The target is the ATP-dependent Clp protease proteolytic subunit from Staphylococcus aureus.

Target sequence: MNLIPTVIETTNRGERAYDIYSRLLKDRIIMLGSQIDDNVANSIVSQLLFLQAQDSEKDIYLYINSPGGSVTAGFAIYDTIQHIKPDVQTICIGMAASMGSFLLAAGAKGKRFALPNAEVMIHQPLGGAQGQATEIEIAANHILKTREKLNRILSERTGQSIEKIQKDTDRDNFLTAEEAKEYGLIDEVMVPETK

Starting nanobody, numbered sequentially along the chain: EVQLVESGGGVVQPGGSLRLSCAASGFTISRYFMYWYRQAAGIERELIASIFMGDTTKYVDSVKGRFTISRDNSENTMYLQMNSLRAEDTGLYYCASKRPLLIPTSPDDPDYWGQGTLVTVSS

Computed backbone of the complex, before any changes:
Amino acid sequence: MNLIPTVIETTNRGERAYDIYSRLLKDRIIMLGSQIDDNVANSIVSQLLFLQAQDSEKDIYLYINSPGGSVTAGFAIYDTIQHIKPDVQTICIGMAASMGSFLLAAGAKGKRFALPNAEVMIHQPLGGAQGQATEIEIAANHILKTREKLNRILSERTGQSIEKIQKDTDRDNFLTAEEAKEYGLIDEVMVPETK
Amino acid sequence: EVQLVESGGGVVQPGGSLRLSCAASGFTISRYFMYWYRQAAGIERELIASIFMGDTTKYVDSVKGRFTISRDNSENTMYLQMNSLRAEDTGLYYCASKRPLLIPTSPDDPDYWGQGTLVTVSS
């Protein structure tokens, strides 16, 4: 059972109660804190569209703590990020794996971050098929086309060659925050202020 | 204490060049978004150039191809190279900085501002 905290904010018009995620959304912060499925993608897409409608110029902040999930759901989010006018800053908190790391790299260049102990993992898409030979062939061709598309985009987003991406995603490839920066998945590790 | 100090402004003829400097103290510019703004008389301050992490840059259309933002992290100094200057480039030029934060401050305005350096483009 997930407990969603309620917070109370005193405004110039009185007290207002929010669940914590709604309060963060008011500050243009979207949490991707779960596996990525269609429901999660629709929620994230709706929030992105809502924030653009409120202000098309201010940055949006997408916090990512996700093991990944459905590639098609991930592309719904990815395409929306690329389509809308505001820059989307991405920040990895905890883990960005699979489609989670893909979306981390999808943030506006120069505005992609990870916290110091974050873990970033890249790998190729997984798939399977059952049925008559034709159905298996269709599924296999689809996953191969999907891999090619993911690798091309990741190459563009990181500056790594497609050949290097293919090699490095052949198996699960876990990177520290600093390694992710060196790879081009993020632009900077977000360090606390010195006190 | 955080401080941003612009220099390099002056009077220049149309078509000329100037290089503005923004010396930063109290923070490390490599960890900040850095900006140049300009303000012509009677007009609101206008963002004209930005430099983000990994030296990714962004410019307003009116200065694209003529102005180049850069920084030297070893000198903790940001620059604006202004070429092919026009009369409409006349104004007060400010450097500004914003630290990327886990929780963004509202609004998306810079955290720190310099006092500005005057650029006048006239014969």

All structures and outcomes here are computed predictions, with no experimental measurement behind them.

What happens with lysine in place of Met53 and tyrosine in place of Thr56, both in the binder's CDR2 loop?

Result: The design is predicted to bind far worse, so the starting sequence remains the baseline. There, Met53 forms a backbone hydrogen bond with target Gly110 and rests against Gly110, Phe113, Asp187 and Glu188, while Thr56 meets target Lys109. The variant cannot be placed reliably, leaving each swap's role unclear.

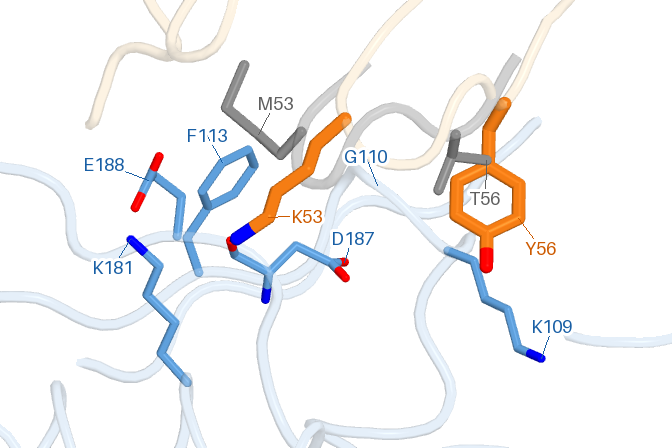
Lysine in place of Met53 and tyrosine in place of Thr56 near target Lys109, Gly110 and Phe113, with old side chains gray, new ones orange and target residues blue. In every panel, a dashed line is a polar contact in that particular model; the description keeps to bonds found in a majority of the models.

What about leucine in place of Arg99 and arginine in place of Leu101, in CDR3?

Result: This pair outperforms in silico and becomes the baseline. Position 99 gives up a salt bridge to target Glu193 and a hydrogen bond to the target's Val191 backbone, though leucine still touches Glu193. Position 101, which only grazed target Met190, takes over the salt bridge, perhaps offering a better place for the positive charge.

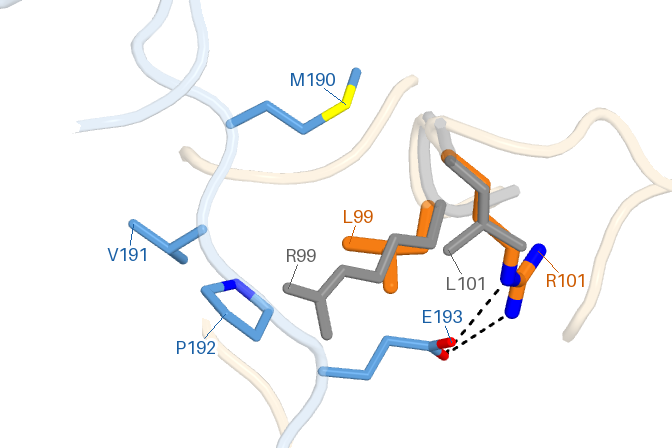
Leucine in place of Arg99 and arginine in place of Leu101, beside target Met190 through Glu193.

How does the binder fare with tyrosine in place of Phe52 in CDR2 and glutamate in place of Asp109 in CDR3?

Result: The predicted effect is positive, and both swaps carry forward. Either aromatic ring at 52 lies against target Gly110 and Lys111, and neither acid at 109 makes lasting contact. The contacts do not explain the gain.

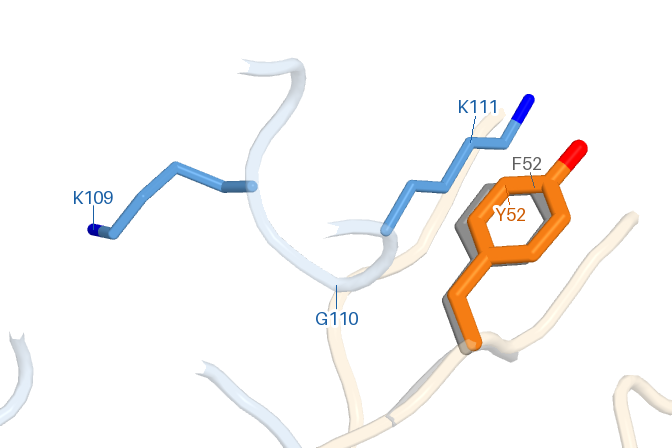
Tyrosine in place of Phe52, near target Lys109, Gly110 and Lys111.

What follows from proline in place of Met53, with lysine in place of Leu99 and glycine in place of Leu102 in CDR3?

Result: Predicted binding is about the same, and the baseline stays. Proline, lacking an amide hydrogen, loses the bond to target Gly110, along with packing against Gly110 and Phe113. Gly102 keeps a backbone hydrogen bond to target Tyr63 but sheds leucine's packing against Tyr63, Ile91 and Ile93. A salt bridge from Lys99 to target Glu193 may compensate, as may new contacts from binder Ile103 and Pro104 to target Ile29 and Asp27, respectively.

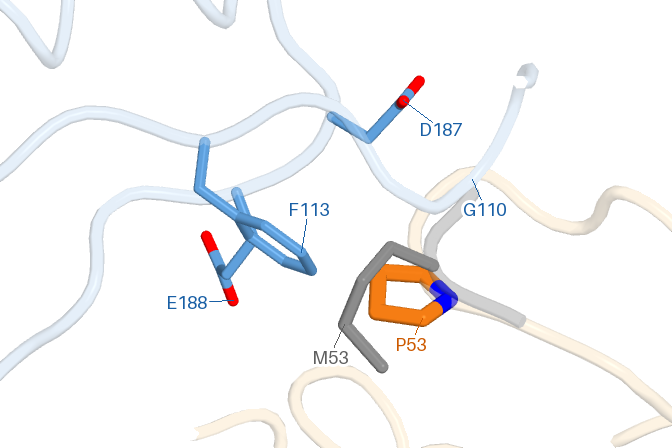
Proline in place of Met53, with target Gly110, Phe113, Asp187 and Glu188.

What if the design has phenylalanine in place of Tyr52, valine in place of Thr56 and arginine in place of Leu99?

Result: The calculation shows no real preference, so none is kept. Phe52 has the same partners as tyrosine, Val56 adds contact with target Gly110, and Arg99 hydrogen-bonds to the target backbone at Val191 and Pro192. Extra contacts do not necessarily bring a net gain.

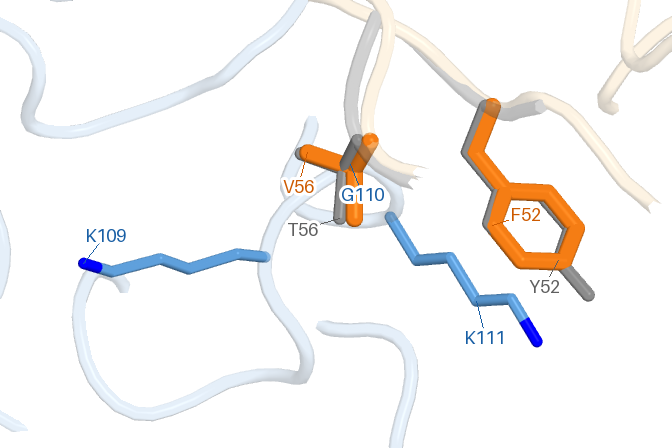
Phenylalanine in place of Tyr52 and valine in place of Thr56, by target Lys109 through Lys111.

How does proline in place of Met53 do alongside serine in place of Leu102?

Result: The design underperforms in silico and is dropped. Pro53 now touches only target Asp187, and Ser102 retains the backbone bond to target Tyr63 without leucine's hydrophobic packing. Binder Ile103 gains contact with target Ile29, but binder Asp111 approaches the like-charged target Glu193. The absence of Lys99 may separate this from the earlier proline design, although position 102 differs too.

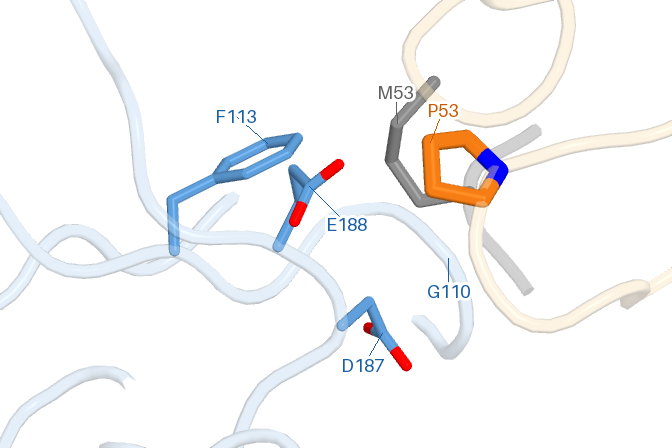
Proline in place of Met53, shown among target Gly110, Phe113, Asp187 and Glu188.

What comes of aspartate in place of Phe33 in CDR1, glutamine in place of Tyr52 and tyrosine in place of Arg101?

Result: The calculation strongly disfavors this design and finds no dependable bound arrangement. In the baseline, which stands, Phe33 lies against target Gln89, Lys111 and Phe113, Tyr52 covers target Gly110 and Lys111, and Arg101 pairs with target Glu193. Removing both rings and the positive charge together probably strips away too much support.

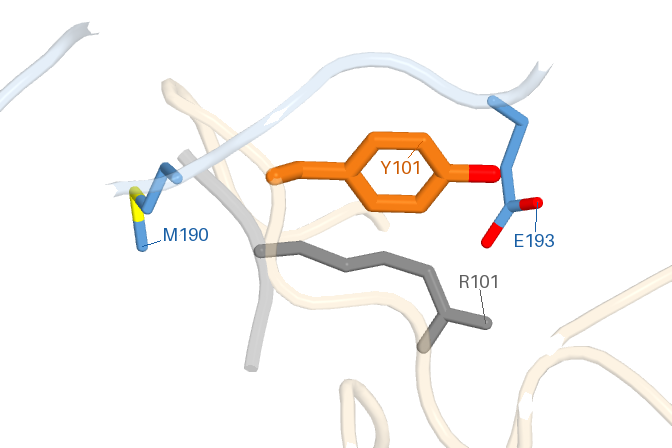
Tyrosine in place of Arg101, near target Met190 and Glu193.

What is the effect of histidine in place of the binder's Lys58, in CDR2, and leucine in place of Arg101?

Result: These swaps are predicted to destabilize the complex greatly and are discarded. Position 58 loses its salt bridge to target Asp87, and position 101 its bridge to target Glu193, which also loses contact with binder Leu99. Binder Arg31 newly engages target Val191 and Glu193, apparently without replacing what the two positive charges supplied.

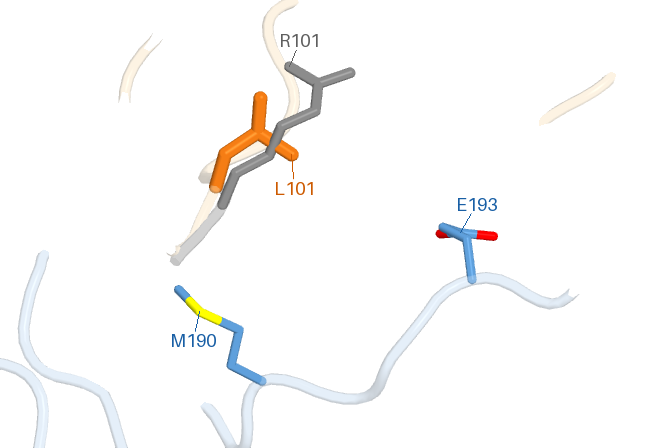
Leucine in place of Arg101, beside target Met190 and Glu193.

How about valine in place of Thr56, arginine in place of Lys58 and, in CDR3, glycine in place of Pro107?

Result: The design is predicted to bind slightly better and becomes the baseline. Val56 touches target Gly110 as well as Lys109. Arg58 preserves the bridge to target Asp87, though near the target's positive Lys111. Gly107 only brushes target Tyr61, but its flexibility may help neighboring Asp108, which now hydrogen-bonds to the backbone of target Asp59 despite their like charges. No single swap can claim the gain.

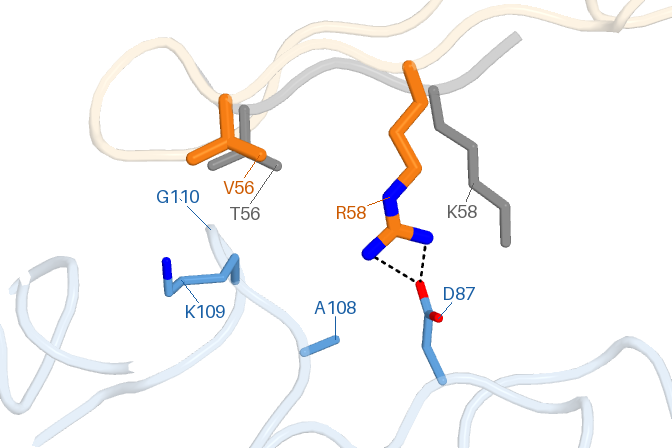
Arginine in place of Lys58 and valine in place of Thr56, with target Asp87, Lys109 and Gly110.

Where do isoleucine in place of Arg58 and methionine in place of Leu102 lead?

Result: The predicted effect is negative, and the baseline holds. Uncharged Ile58 cannot pair with target Asp87. Met102 keeps its contacts with target Tyr63 and trades target Ile93 for Leu115, while binder Ile103 adds a backbone bond to Tyr63. The missing salt bridge is a plausible cause, though not an isolated one.

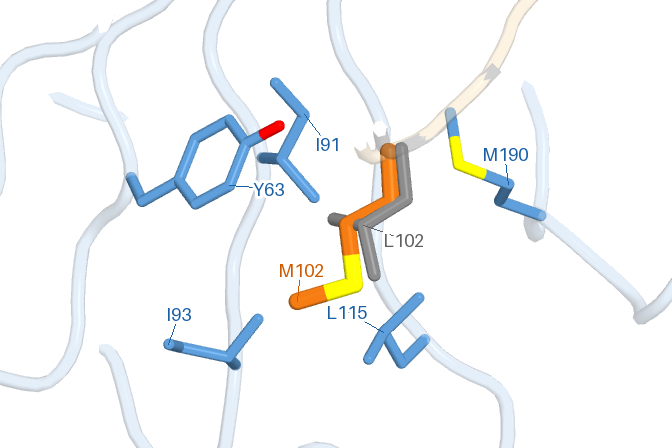
Methionine in place of Leu102, among target Tyr63, Ile93 and Leu115.

What changes with phenylalanine in place of Arg31 in CDR1 and tryptophan in place of Pro104 in CDR3?

Result: This design is predicted to bind worse and is set aside. Phe31 loses arginine's faint contact with target Val189 and Val191. Where proline sat against target Ile29 and Tyr61, bulky tryptophan instead reaches Arg23, Leu24 and Asp27, hydrogen-bonding to the last. Binder Leu102 and Ile103 gain contacts, but Arg101 loses its bridge to target Glu193, suggesting a costly loop shift.

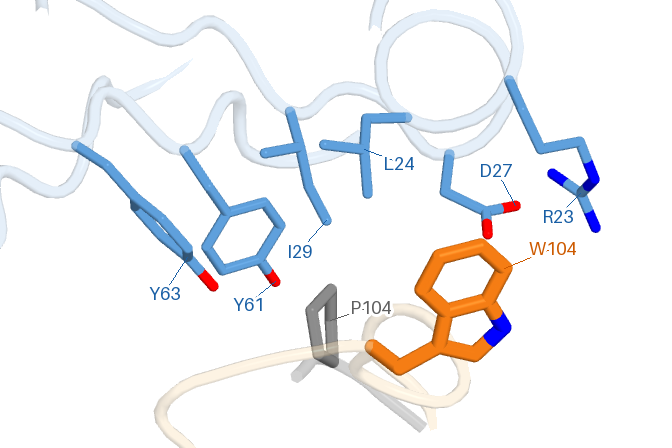
Tryptophan in place of Pro104, near target Arg23, Leu24, Asp27, Ile29 and Tyr61.

How does CDR3 take valine in place of Ile103 and tryptophan in place of Asp108?

Result: The pair is disfavored by the calculation and is not adopted. Position 103 only skims the target either way. Trp108 lies against target Arg28, Lys58, Asp59 and Tyr61 but lacks aspartate's hydrogen bonds to the last two. Those bonds may matter more than added surface.

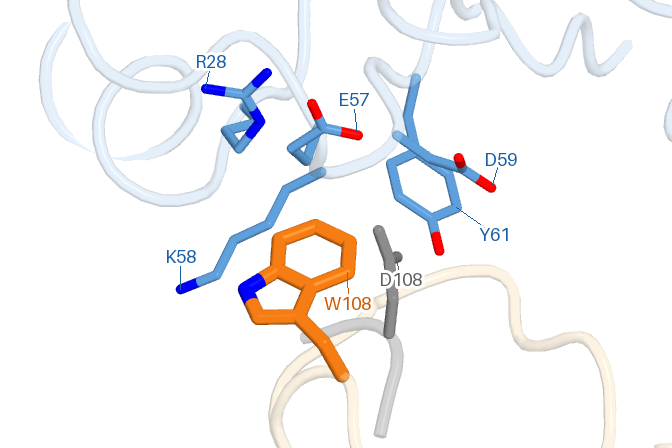
Tryptophan in place of Asp108, with target Arg28, Lys58, Asp59 and Tyr61.

What do alanine in place of Arg31 and histidine in place of Met53 do?

Result: Together they are predicted to destabilize the complex, leaving the baseline unchanged. Ala31 makes no lasting contact. His53 keeps methionine's packing partners but loses the backbone bond to target Gly110, which may account for the decline.

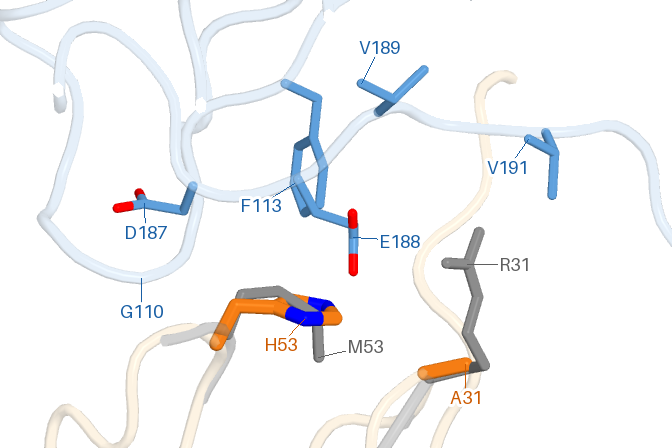
Histidine in place of Met53 and alanine in place of Arg31, near target Gly110, Phe113, Val189 and Val191.

And methionine in place of Pro104 with glycine in place of Asp108?

Result: This design underperforms the baseline in silico. Met104 touches target Tyr61 but not Ile29, and Gly108 forfeits the hydrogen bonds to target Asp59 and Tyr61. New packing of binder Leu102 against target Leu115 and Met190 seems insufficient to compensate.

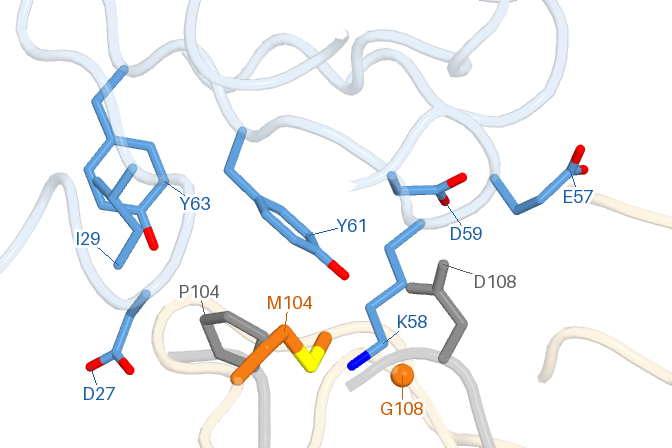
Glycine in place of Asp108 and methionine in place of Pro104, by target Ile29, Asp59 and Tyr61.

The best design overall carries Tyr52, Val56, Arg58, Leu99, Arg101, Gly107 and Glu109. It has a confidently modelled interface and is predicted to bind far better than the start.

Final sequence: EVQLVESGGGVVQPGGSLRLSCAASGFTISRYFMYWYRQAAGIERELIASIYMGDVTRYVDSVKGRFTISRDNSENTMYLQMNSLRAEDTGLYYCASKLPRLIPTSGDEPDYWGQGTLVTVSS

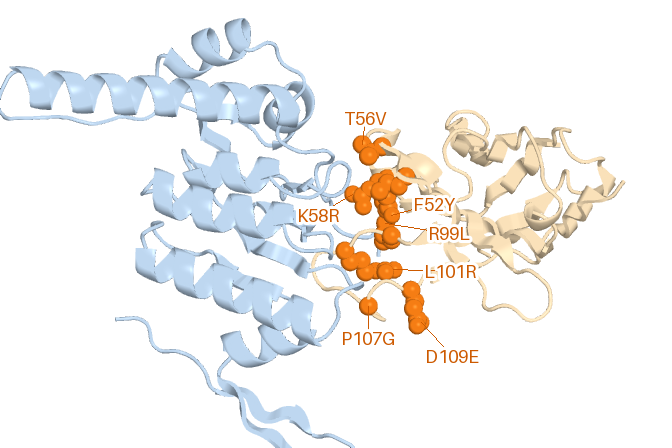
The whole final complex, with the target pale blue, the binder pale orange and side chains that differ from the start as orange spheres.

Against this target, the predictions favor positive side chains at binder positions 58 and 101, paired with target Asp87 and Glu193. They favor aromatic rings at 33 and 52 against the target's Gly110, Lys111 and Phe113 patch, with methionine at 53 adding packing and a backbone hydrogen bond. In CDR3, they favor leucine at 102 against target Tyr63 and Ile93, compact proline at 104 against target Ile29 and Tyr61, and aspartate at 108 hydrogen-bonding to target Asp59 and Tyr61. Because the swaps come in groups, these individual preferences are inferences. On the whole, the calculations argue against removing the salt bridges, making the aromatic positions polar and nonaromatic, or trading established hydrogen bonds for bulk.